Biochemist: Which surface of the target does this antibody Fv cover? The target is a DUF6894 family protein from an unclassified Bradyrhizobium, possibly just one domain of it.

Its sequence is: MMRHPHFPSMPHYHFELANGHRIPDPRGLDCKDNEDAIAKAHQIANAMAVEVGETPRCLVVVDDEGNDLCKVPIALSP

The starting design is: VH: EVQLVQSGAEVKKPGSSVKVSCKASGGSFRDSAISWVRQAPGQGLEWMGGYIPIFGVANYAQKFQGRVTITADESTSTAYMELSSLRSEDTAVYYCARGELGDGKDGGNGLPGFAYWGQGTLVTVSS VL: DIQMTQSPSSLSASVGDRVTITCRASQSISVPLNWYQQKPGKAPKLLIYDADKLESGVPSRFSGSGSGTDFTLTISSLQPEDFATYYCQQNYRGPYTFGQGTKLEIK

Predicted structure:
């Protein structure tokens, strides 16, 4: 660590919207770990919840290697 | 640590628009949930709408749908709220508020609580 | 929309009293329920999040409880600086509505 010019960075994740197809999140977020990324996905999905009658959507957490870690439903408003 | 500084008070005529800014210092702007909350004189708090920087998405309370626009400029860590077609009942203090997206190992499904608030911006709508 | 109803709307109490304020949701919201304190001319201050979790820097005399539709803020021994207006807010689903407020005044 001390001898290198570059310090380790936090793992990076992408939050893709799935609504019949995948809408990419090119910038993503640095998260502490997989658990932090999944927690953030739940909070983002909550904030994106929309009016009754919308087609169901999901938020997909994707890691640096392109693996889908989790799919979080975006709930419809009651 | 995170500080939110809002633009100054404004006096507006009915039918005009107002745009209030909220500049954040500290923390990660993309890593947040931003809301605008107003309070008319002697009245309670009223949520107007919110913004999620990671997707650049806003949502609005039905009461304000069509009159409010919430935007942000990530390069300056600044959120904006514009309210159009002003009426006298829009006279209020307008607050920006921010919750940090974060680590909830408990798997909470709700938006984070708003730990950071701007100082408020008085908008007075009068003839 | 989820309506939040606080009770009482106002309350008079003395320093040292135990004070309880309630908040009821029009439909079940599980746990995302926040409590804020607001003093005149100031922005609200977060006290409690997720119904029962104390925000950093908030005195331990403040506590929250409840889930679903019925929530309570308790101040175990009222201090002079606690005279303020208190708001609950549901953060379960947008729009993230506030209760109408409870004004706590000196008796």
């Amino acid at each position: 660590m001390m001898r290198h010019p570059h310090f380790p960075s936090m793992p990076h994740y992408h939050f893709e919207l799935a609504n019949g197809h995948r809408i990419p999140d090119p910038r993503g977020l640095d998260c502490k770990d997989n658990e932090d990324a999944i927690a953030k996905a739940h909070q983002i999905a909550n904030a994106m919840a929309v009016e009754v009658g919308e087609t169901p959507r999901c938020l997909v957490v994707v890691d640096d290697e392109g693996n889908d870690l989790c799919k979080v439903p975006i709930a419809l408003s009651p | 640590e995170v500080q939110l500084v809002q633009s100054g008070a404004e006096v507006k005529k009915p039918g005009s628009s107002v745009k209030v800014s909220c500049k954040a210092s500290g923390g990660s702007f993309r890593d947040s949930a931003i809301s605008w909350v107003r309070q008319a004189p002697g009245q309670g708090l009223e949520w107007m709408g919110g913004y999620i920087p990671i997707f650049g998405v806003a949502n609005y309370a039905q009461k304000f749908q069509g009159r409010v626009t919430i935007t942000a400029d990530e390069s300056t860590s600044t959120a904006y709220m514009e309210l159009s077609s002003l009426r006298s009942e829009d006279t209020a203090v307008y607050y920006c508020a921010r919750g940090e997206l974060g680590d909830g190992k408990d798997g909470g499904n709700g938006l984070p609580g708003f730990a950071y608030w701007g100082q408020g911006t008085l908008v007075t709508v009068s003839s | 929309d989820i309506q939040m109803t606080q009770s009482p709307s106002s309350l008079s109490a003395s320093v040292g009293d135990r004070v309880t304020i309630t908040c009821r949701a029009s439909q079940s919201i599980s746990v995302p329920l926040n409590w804020y304190q607001q003093k005149p001319g100031k922005a609200p201050k977060l006290l409690i999040y997720d119904a029962d979790k104390l925000e950093s820097g908030v005195p331990s005399r403040f506590s929250g409880s409840g889930s679903g539709t019925d929530f309570t803020l308790t101040i175990s021994s009222l201090q002079p600086e606690d005279f303020a207006t208190y708001y609950c807010q549901q953060n379960y689903r947008g729009p993230y509505t506030f209760g109408q407020g409870t004004k706590l005044e000196i008796k």

Structural biologist: Mainly one face of a helix, with polar K40, Q43 and N46 alongside hydrophobic I44, A47 and M48, plus a neighbouring loop from D25 to L29. Target residues have no prefix; H: and L: mark the antibody's heavy and light chains, each numbered sequentially. All structures and binding effects here are model predictions, not experimental findings.

Biochemist: Each trial builds on the incumbent, the best design so far. What does H:D31E do in CDR-H1?

Structural biologist: It is predicted to improve binding, and becomes the incumbent. Aspartate already forms a salt bridge with K40. Glutamate keeps it and also packs against L29, so the extra methylene probably helps, even though H:F55 loses contact with I44.

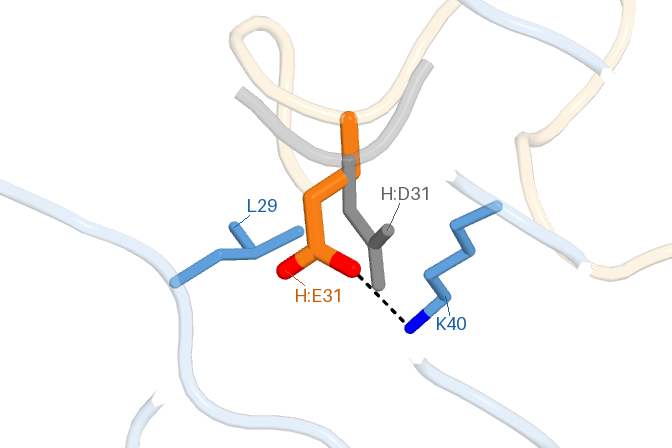
H:D31E beside L29 and K40, with the old side chain gray, the new one orange and target residues blue. The close-ups each come from a single predicted structure, whose polar contacts are dashed; the description keeps to bonds found in a majority of the models.

Biochemist: And H:G102S, in CDR-H3?

Structural biologist: This is predicted to impair binding severely. The glycine's backbone hydrogen-bonds to Q43, whereas the serine variant has no reliable pose. That bond needs no particular side chain, so the contacts leave the cause open.

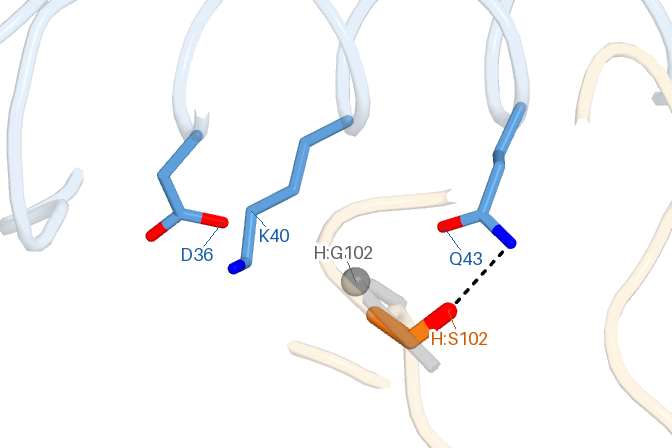
H:G102S with target residues D36, K40 and Q43.

Biochemist: What about H:N109D, further along that loop?

Structural biologist: The mutation is predicted to impair binding. In the incumbent, asparagine packs against the target's H42 and hydrogen-bonds to it, while its backbone bonds to N46. Aspartate retains only the packing. It has a similar shape but lacks the amide's hydrogen-bond donor, which may matter here.

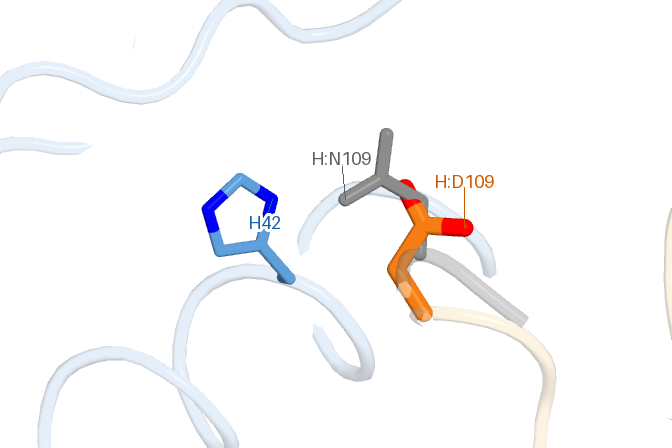
H:N109D next to target residue H42.

Biochemist: Suppose H:F55L and H:V57A in CDR-H2 come together with H:G102K and H:G113Q in CDR-H3?

Structural biologist: Predicted binding is essentially unchanged, so the incumbent stays. H:L55 keeps M48 but trades F15 and L59 for I44, and H:A57 rests against M48, which valine only grazed. H:K102 preserves the backbone bond to Q43, and position H:113 has no lasting contact either way.

Elsewhere, H:D103 gains a salt bridge with K32 but nears the like-charged D36, and the light chain loses hydrogen bonds to N46. Gains and losses may cancel. Evidently H:102 can carry a side chain in some settings.

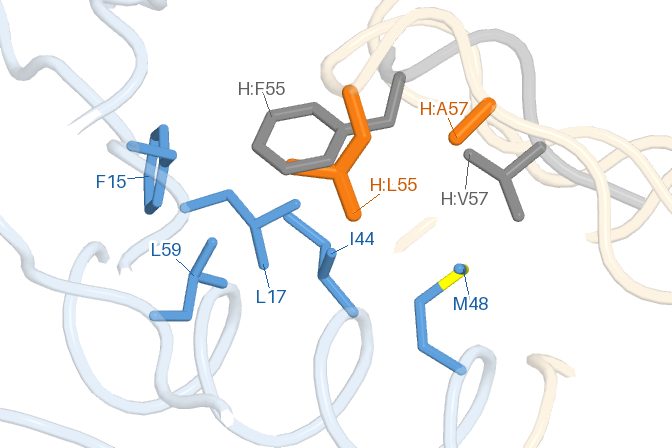
H:F55L and H:V57A with target residues F15, L17, I44, M48 and L59.

Biochemist: How does L:G94K fare in CDR-L3?

Structural biologist: It is predicted to impair binding sharply. Glycine only brushes N46, and with lysine the complex cannot be placed confidently. A long, charged side chain may not fit this particular arrangement of loops, but the contacts don't establish that.

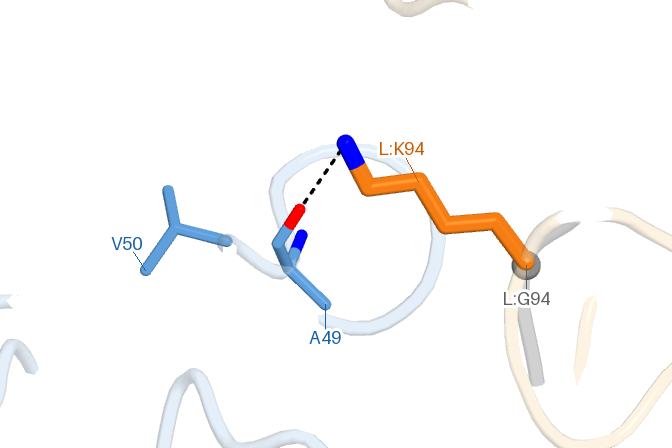
L:G94K with target residues A49 and V50.

Biochemist: What happens with H:N59I in CDR-H2?

Structural biologist: Here the mutation is predicted to impair binding greatly, leaving no dependable pose. Asparagine hydrogen-bonds to the backbone of A47. Isoleucine's side chain cannot do that, and might leave a polar backbone group covered without a partner.

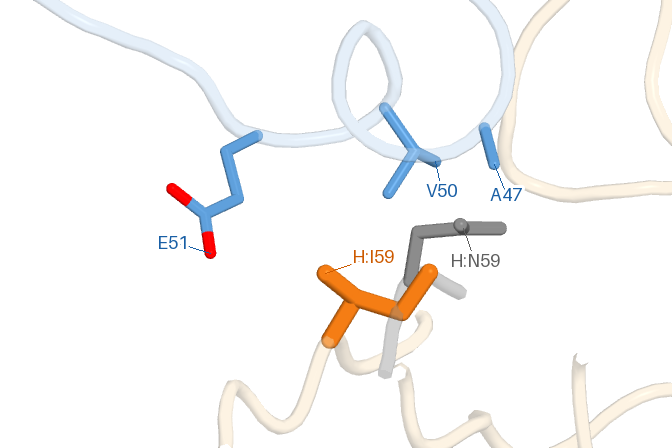
H:N59I with target residues A47, V50 and E51.

Biochemist: And H:I52V, in the same loop?

Structural biologist: That too is predicted to impair binding severely. Isoleucine sits against I44 and A47, while the valine variant yields no trustworthy pose. Only a methyl group is removed, which suggests that hydrophobic character is insufficient without the reach to fill this spot.

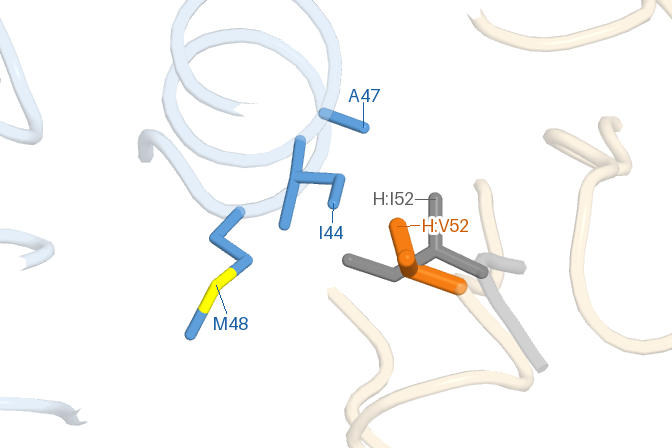
H:I52V with target residues I44, A47 and M48.

Biochemist: What does L:R93S do in CDR-L3?

Structural biologist: Binding is predicted to stay about the same, and arginine is retained. In the incumbent it only skims N46, A75 and L76. Serine makes no persistent contact, and H:N109 stops packing against H42. The arginine seems to contribute little in this pose.

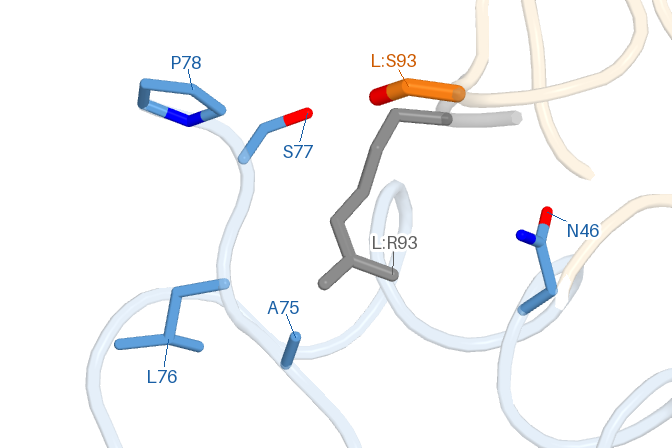
L:R93S with target residues N46, A75, L76, S77 and P78.

Biochemist: How about H:R30I in CDR-H1?

Structural biologist: It is predicted to impair binding drastically. Arginine forms a salt bridge with D25, hydrogen-bonds to the backbone of G28 and lies against R27 despite their like charges. With isoleucine, no credible pose emerges. This target loop probably needs a long polar partner, and a branched hydrocarbon supplies neither charge nor hydrogen bonds.

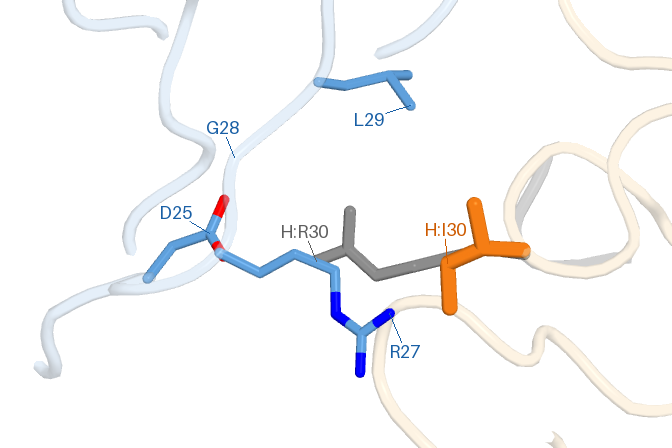
H:R30I with target residues D25, R27, G28 and L29.

Biochemist: And H:D103E in CDR-H3?

Structural biologist: No appreciable change in binding is predicted, so it isn't adopted. Both residues hydrogen-bond to Q43 through their backbone, which plausibly makes side-chain length unimportant.

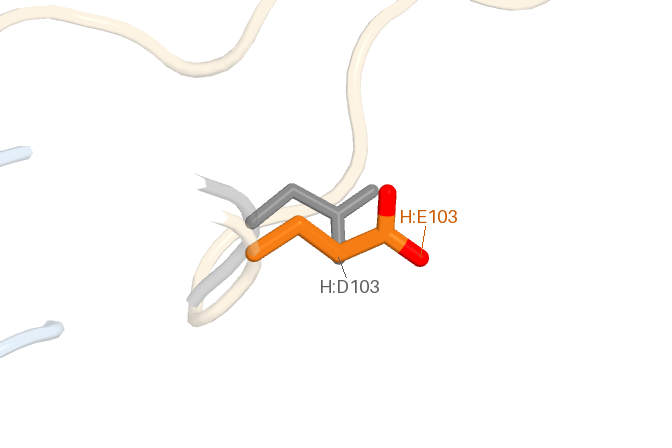
H:D103E, with no target residue near enough to be drawn.

Biochemist: Returning to CDR-H1, what about H:E31G?

Structural biologist: The change is predicted to impair binding. Glycine gives up the K40 salt bridge and scarcely reaches L29. The pose shifts: H:I52 leaves A47, and H:N59 swaps the A47 backbone for E51. New contacts, including H:F55 with I44 and H:D106 with Q43, apparently don't compensate.

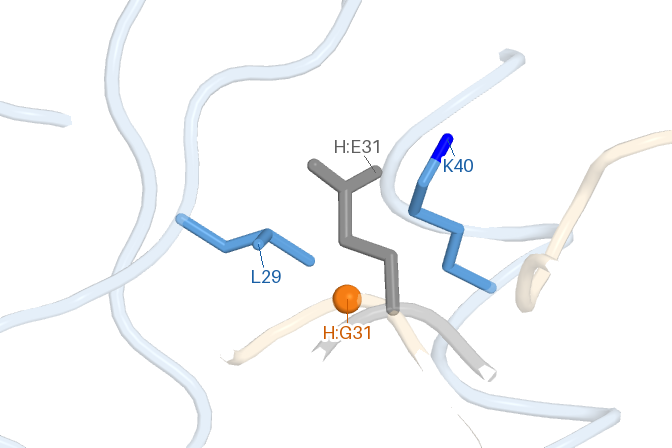
H:E31G with target residues L29 and K40.

Biochemist: What does H:N109Q do?

Structural biologist: Glutamine is predicted to impair binding. It keeps the backbone bond to N46 but loses both the packing and the hydrogen bond with H42. Around Q43, H:L101 and H:D106 gain contacts while H:D103 loses its bond. Aspartate and glutamine both forfeit the H42 hydrogen bond, suggesting that this pose needs an amide of asparagine's length.

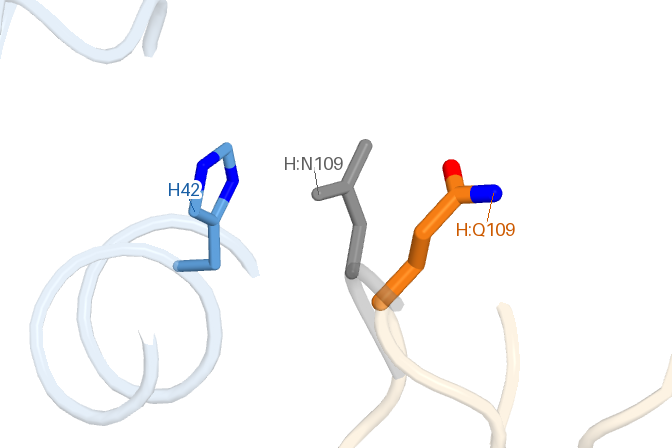
H:N109Q next to target residue H42.

Biochemist: And H:E31L?

Structural biologist: This mutation is predicted to impair binding as well. Leucine packs against L29, K40 and I44 but cannot form the salt bridge. The binder shifts, with H:I54 leaving F15 and L29, H:I52 moving from A47 to E51, and H:F55 picking up I44 and A47. Across the residues tried here, the best recipe appears to be a negative charge for K40 with enough length to touch L29.

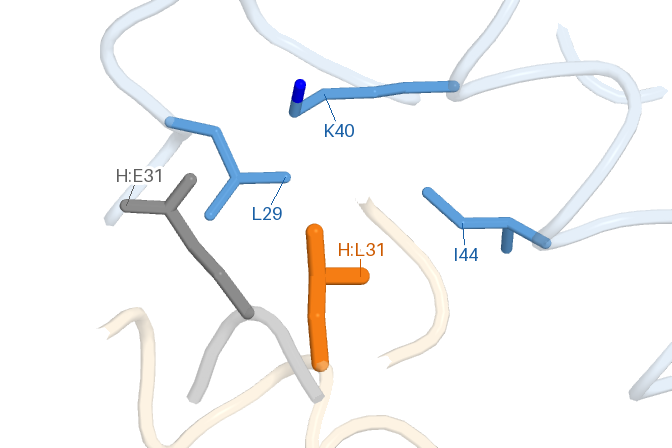
H:E31L with target residues L29, K40 and I44.

Biochemist: What about L:Y96W in CDR-L3?

Structural biologist: It is predicted to impair binding heavily. Tyrosine hydrogen-bonds to both the side chain and the backbone of N46, whereas the tryptophan variant has no reliable placement. Tryptophan is bulkier and lacks the hydroxyl, so it probably cannot reproduce that geometry.

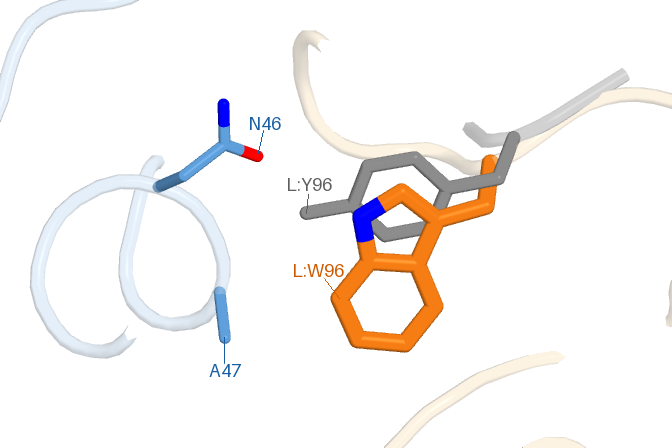
L:Y96W, overlaid on the earlier design's pose, with target residues N46 and A47.

Biochemist: How do H:I52P, L:N91V, L:G94H and L:Y96D fare together?

Structural biologist: The set is predicted to impair binding severely, and gives no convincing pose. It replaces the isoleucine packed against I44 and A47, the tyrosine bonded to N46, and two CDR-L3 residues that lightly touch N46. Disturbing both hydrophobic and polar contacts may be too much, though no single mutation can be blamed.

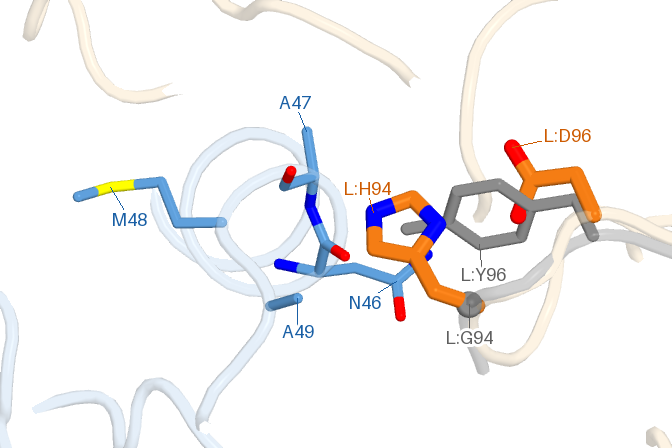
L:G94H and L:Y96D with target residues N46, A47, M48 and A49.

Biochemist: And the combination of H:F55L, H:P112F, H:G113Q and L:G94K?

Structural biologist: Together they are predicted to improve binding, and all four enter the incumbent. The pose shifts, and L:K94 forms a salt bridge with E51, where glycine merely grazed N46. H:L55 packs against A47, M48 and E51, giving up phenylalanine's contacts with F15 and L59. H:F112 just brushes E51, whereas proline packed against Q43, and H:Q113 makes no steady contact.

H:I52 and H:N59 also move from A47 to E51, while H:L101 gains Q43 and H:I54 loses F15. Gathering around E51 may explain the gain, but no one mutation earns the credit. Since L:G94K alone is strongly unfavorable in the predictions, its value seems to depend on the accompanying changes.

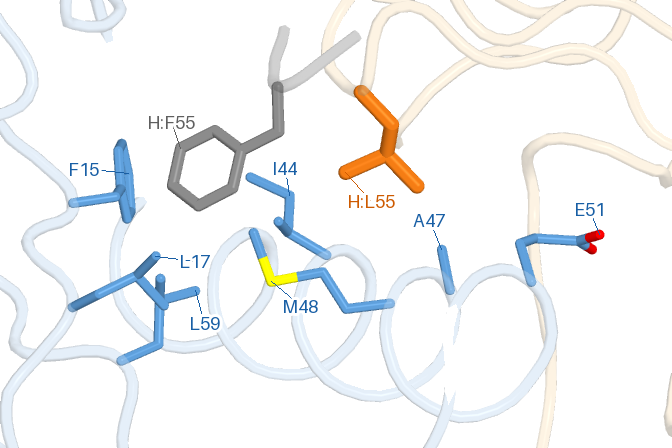
H:F55L with target residues F15, L17, I44, A47, M48, E51 and L59.

Biochemist: What does H:G102S do in this background?

Structural biologist: Now it is predicted to improve binding, and it is kept. Serine loses glycine's backbone bond to Q43 and only lightly touches K40, but the backbones of H:G108 and H:G110 both gain hydrogen bonds to Q43. The benefit is probably indirect, through the shape of CDR-H3. The same mutation has opposite predicted effects in the two backgrounds.

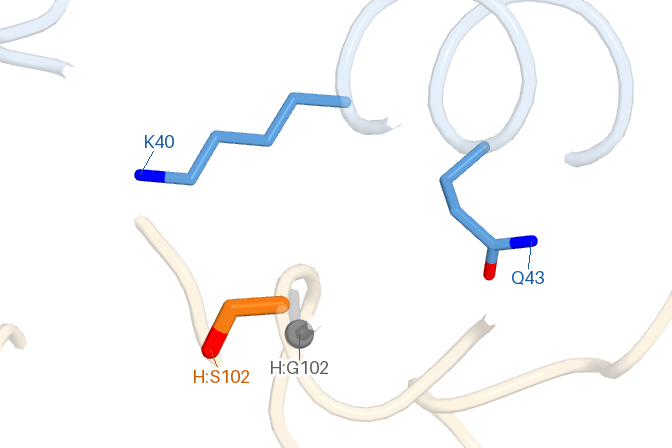
H:G102S with target residues K40 and Q43.

Biochemist: Which design is best overall?

Structural biologist: This incumbent, carrying H:D31E, H:F55L, H:G102S, H:P112F, H:G113Q and L:G94K. It is predicted to bind far better than the starting design, with moderate confidence in the modelled interface.

Its sequence is: VH: EVQLVQSGAEVKKPGSSVKVSCKASGGSFRESAISWVRQAPGQGLEWMGGYIPILGVANYAQKFQGRVTITADESTSTAYMELSSLRSEDTAVYYCARGELSDGKDGGNGLFQFAYWGQGTLVTVSS VL: DIQMTQSPSSLSASVGDRVTITCRASQSISVPLNWYQQKPGKAPKLLIYDADKLESGVPSRFSGSGSGTDFTLTISSLQPEDFATYYCQQNYRKPYTFGQGTKLEIK

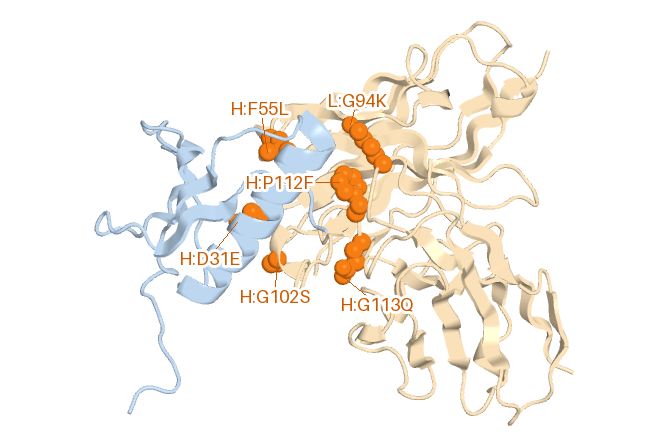
The whole final complex, with the target pale blue, the binder pale orange and side chains that differ from the start as orange spheres.

Biochemist: So what does this target want from a binder?

Structural biologist: The predictions favor hydrophobic side chains along the helix, flanked by complementary charges. H:I54 covers L29 and I44, H:L55 covers A47 and M48, and H:L101 lies across K40, Q43 and I44. K40 suits a long acidic partner at H:31, and Q43 suits backbone hydrogen bonds from CDR-H3.

In the final pose, E51 takes a salt bridge from L:K94, hydrogen bonds from H:N59 and L:Y96, and packing from H:I52. At the edges, H:R30 bonds to the G28 backbone, framework H:E74 pairs with R27, and L:Y92 and L:R93 meet the tail from L76 to P78.

The predictions argue against removing the charge at H:31, putting isoleucine at H:30 or H:59, shortening H:I52, enlarging L:Y96, or swapping H:N109 for aspartate or glutamine, although all of these are judged in the earlier pose. They favor serine at H:102 and lysine at L:94 only alongside the other changes, so neither should be transplanted alone.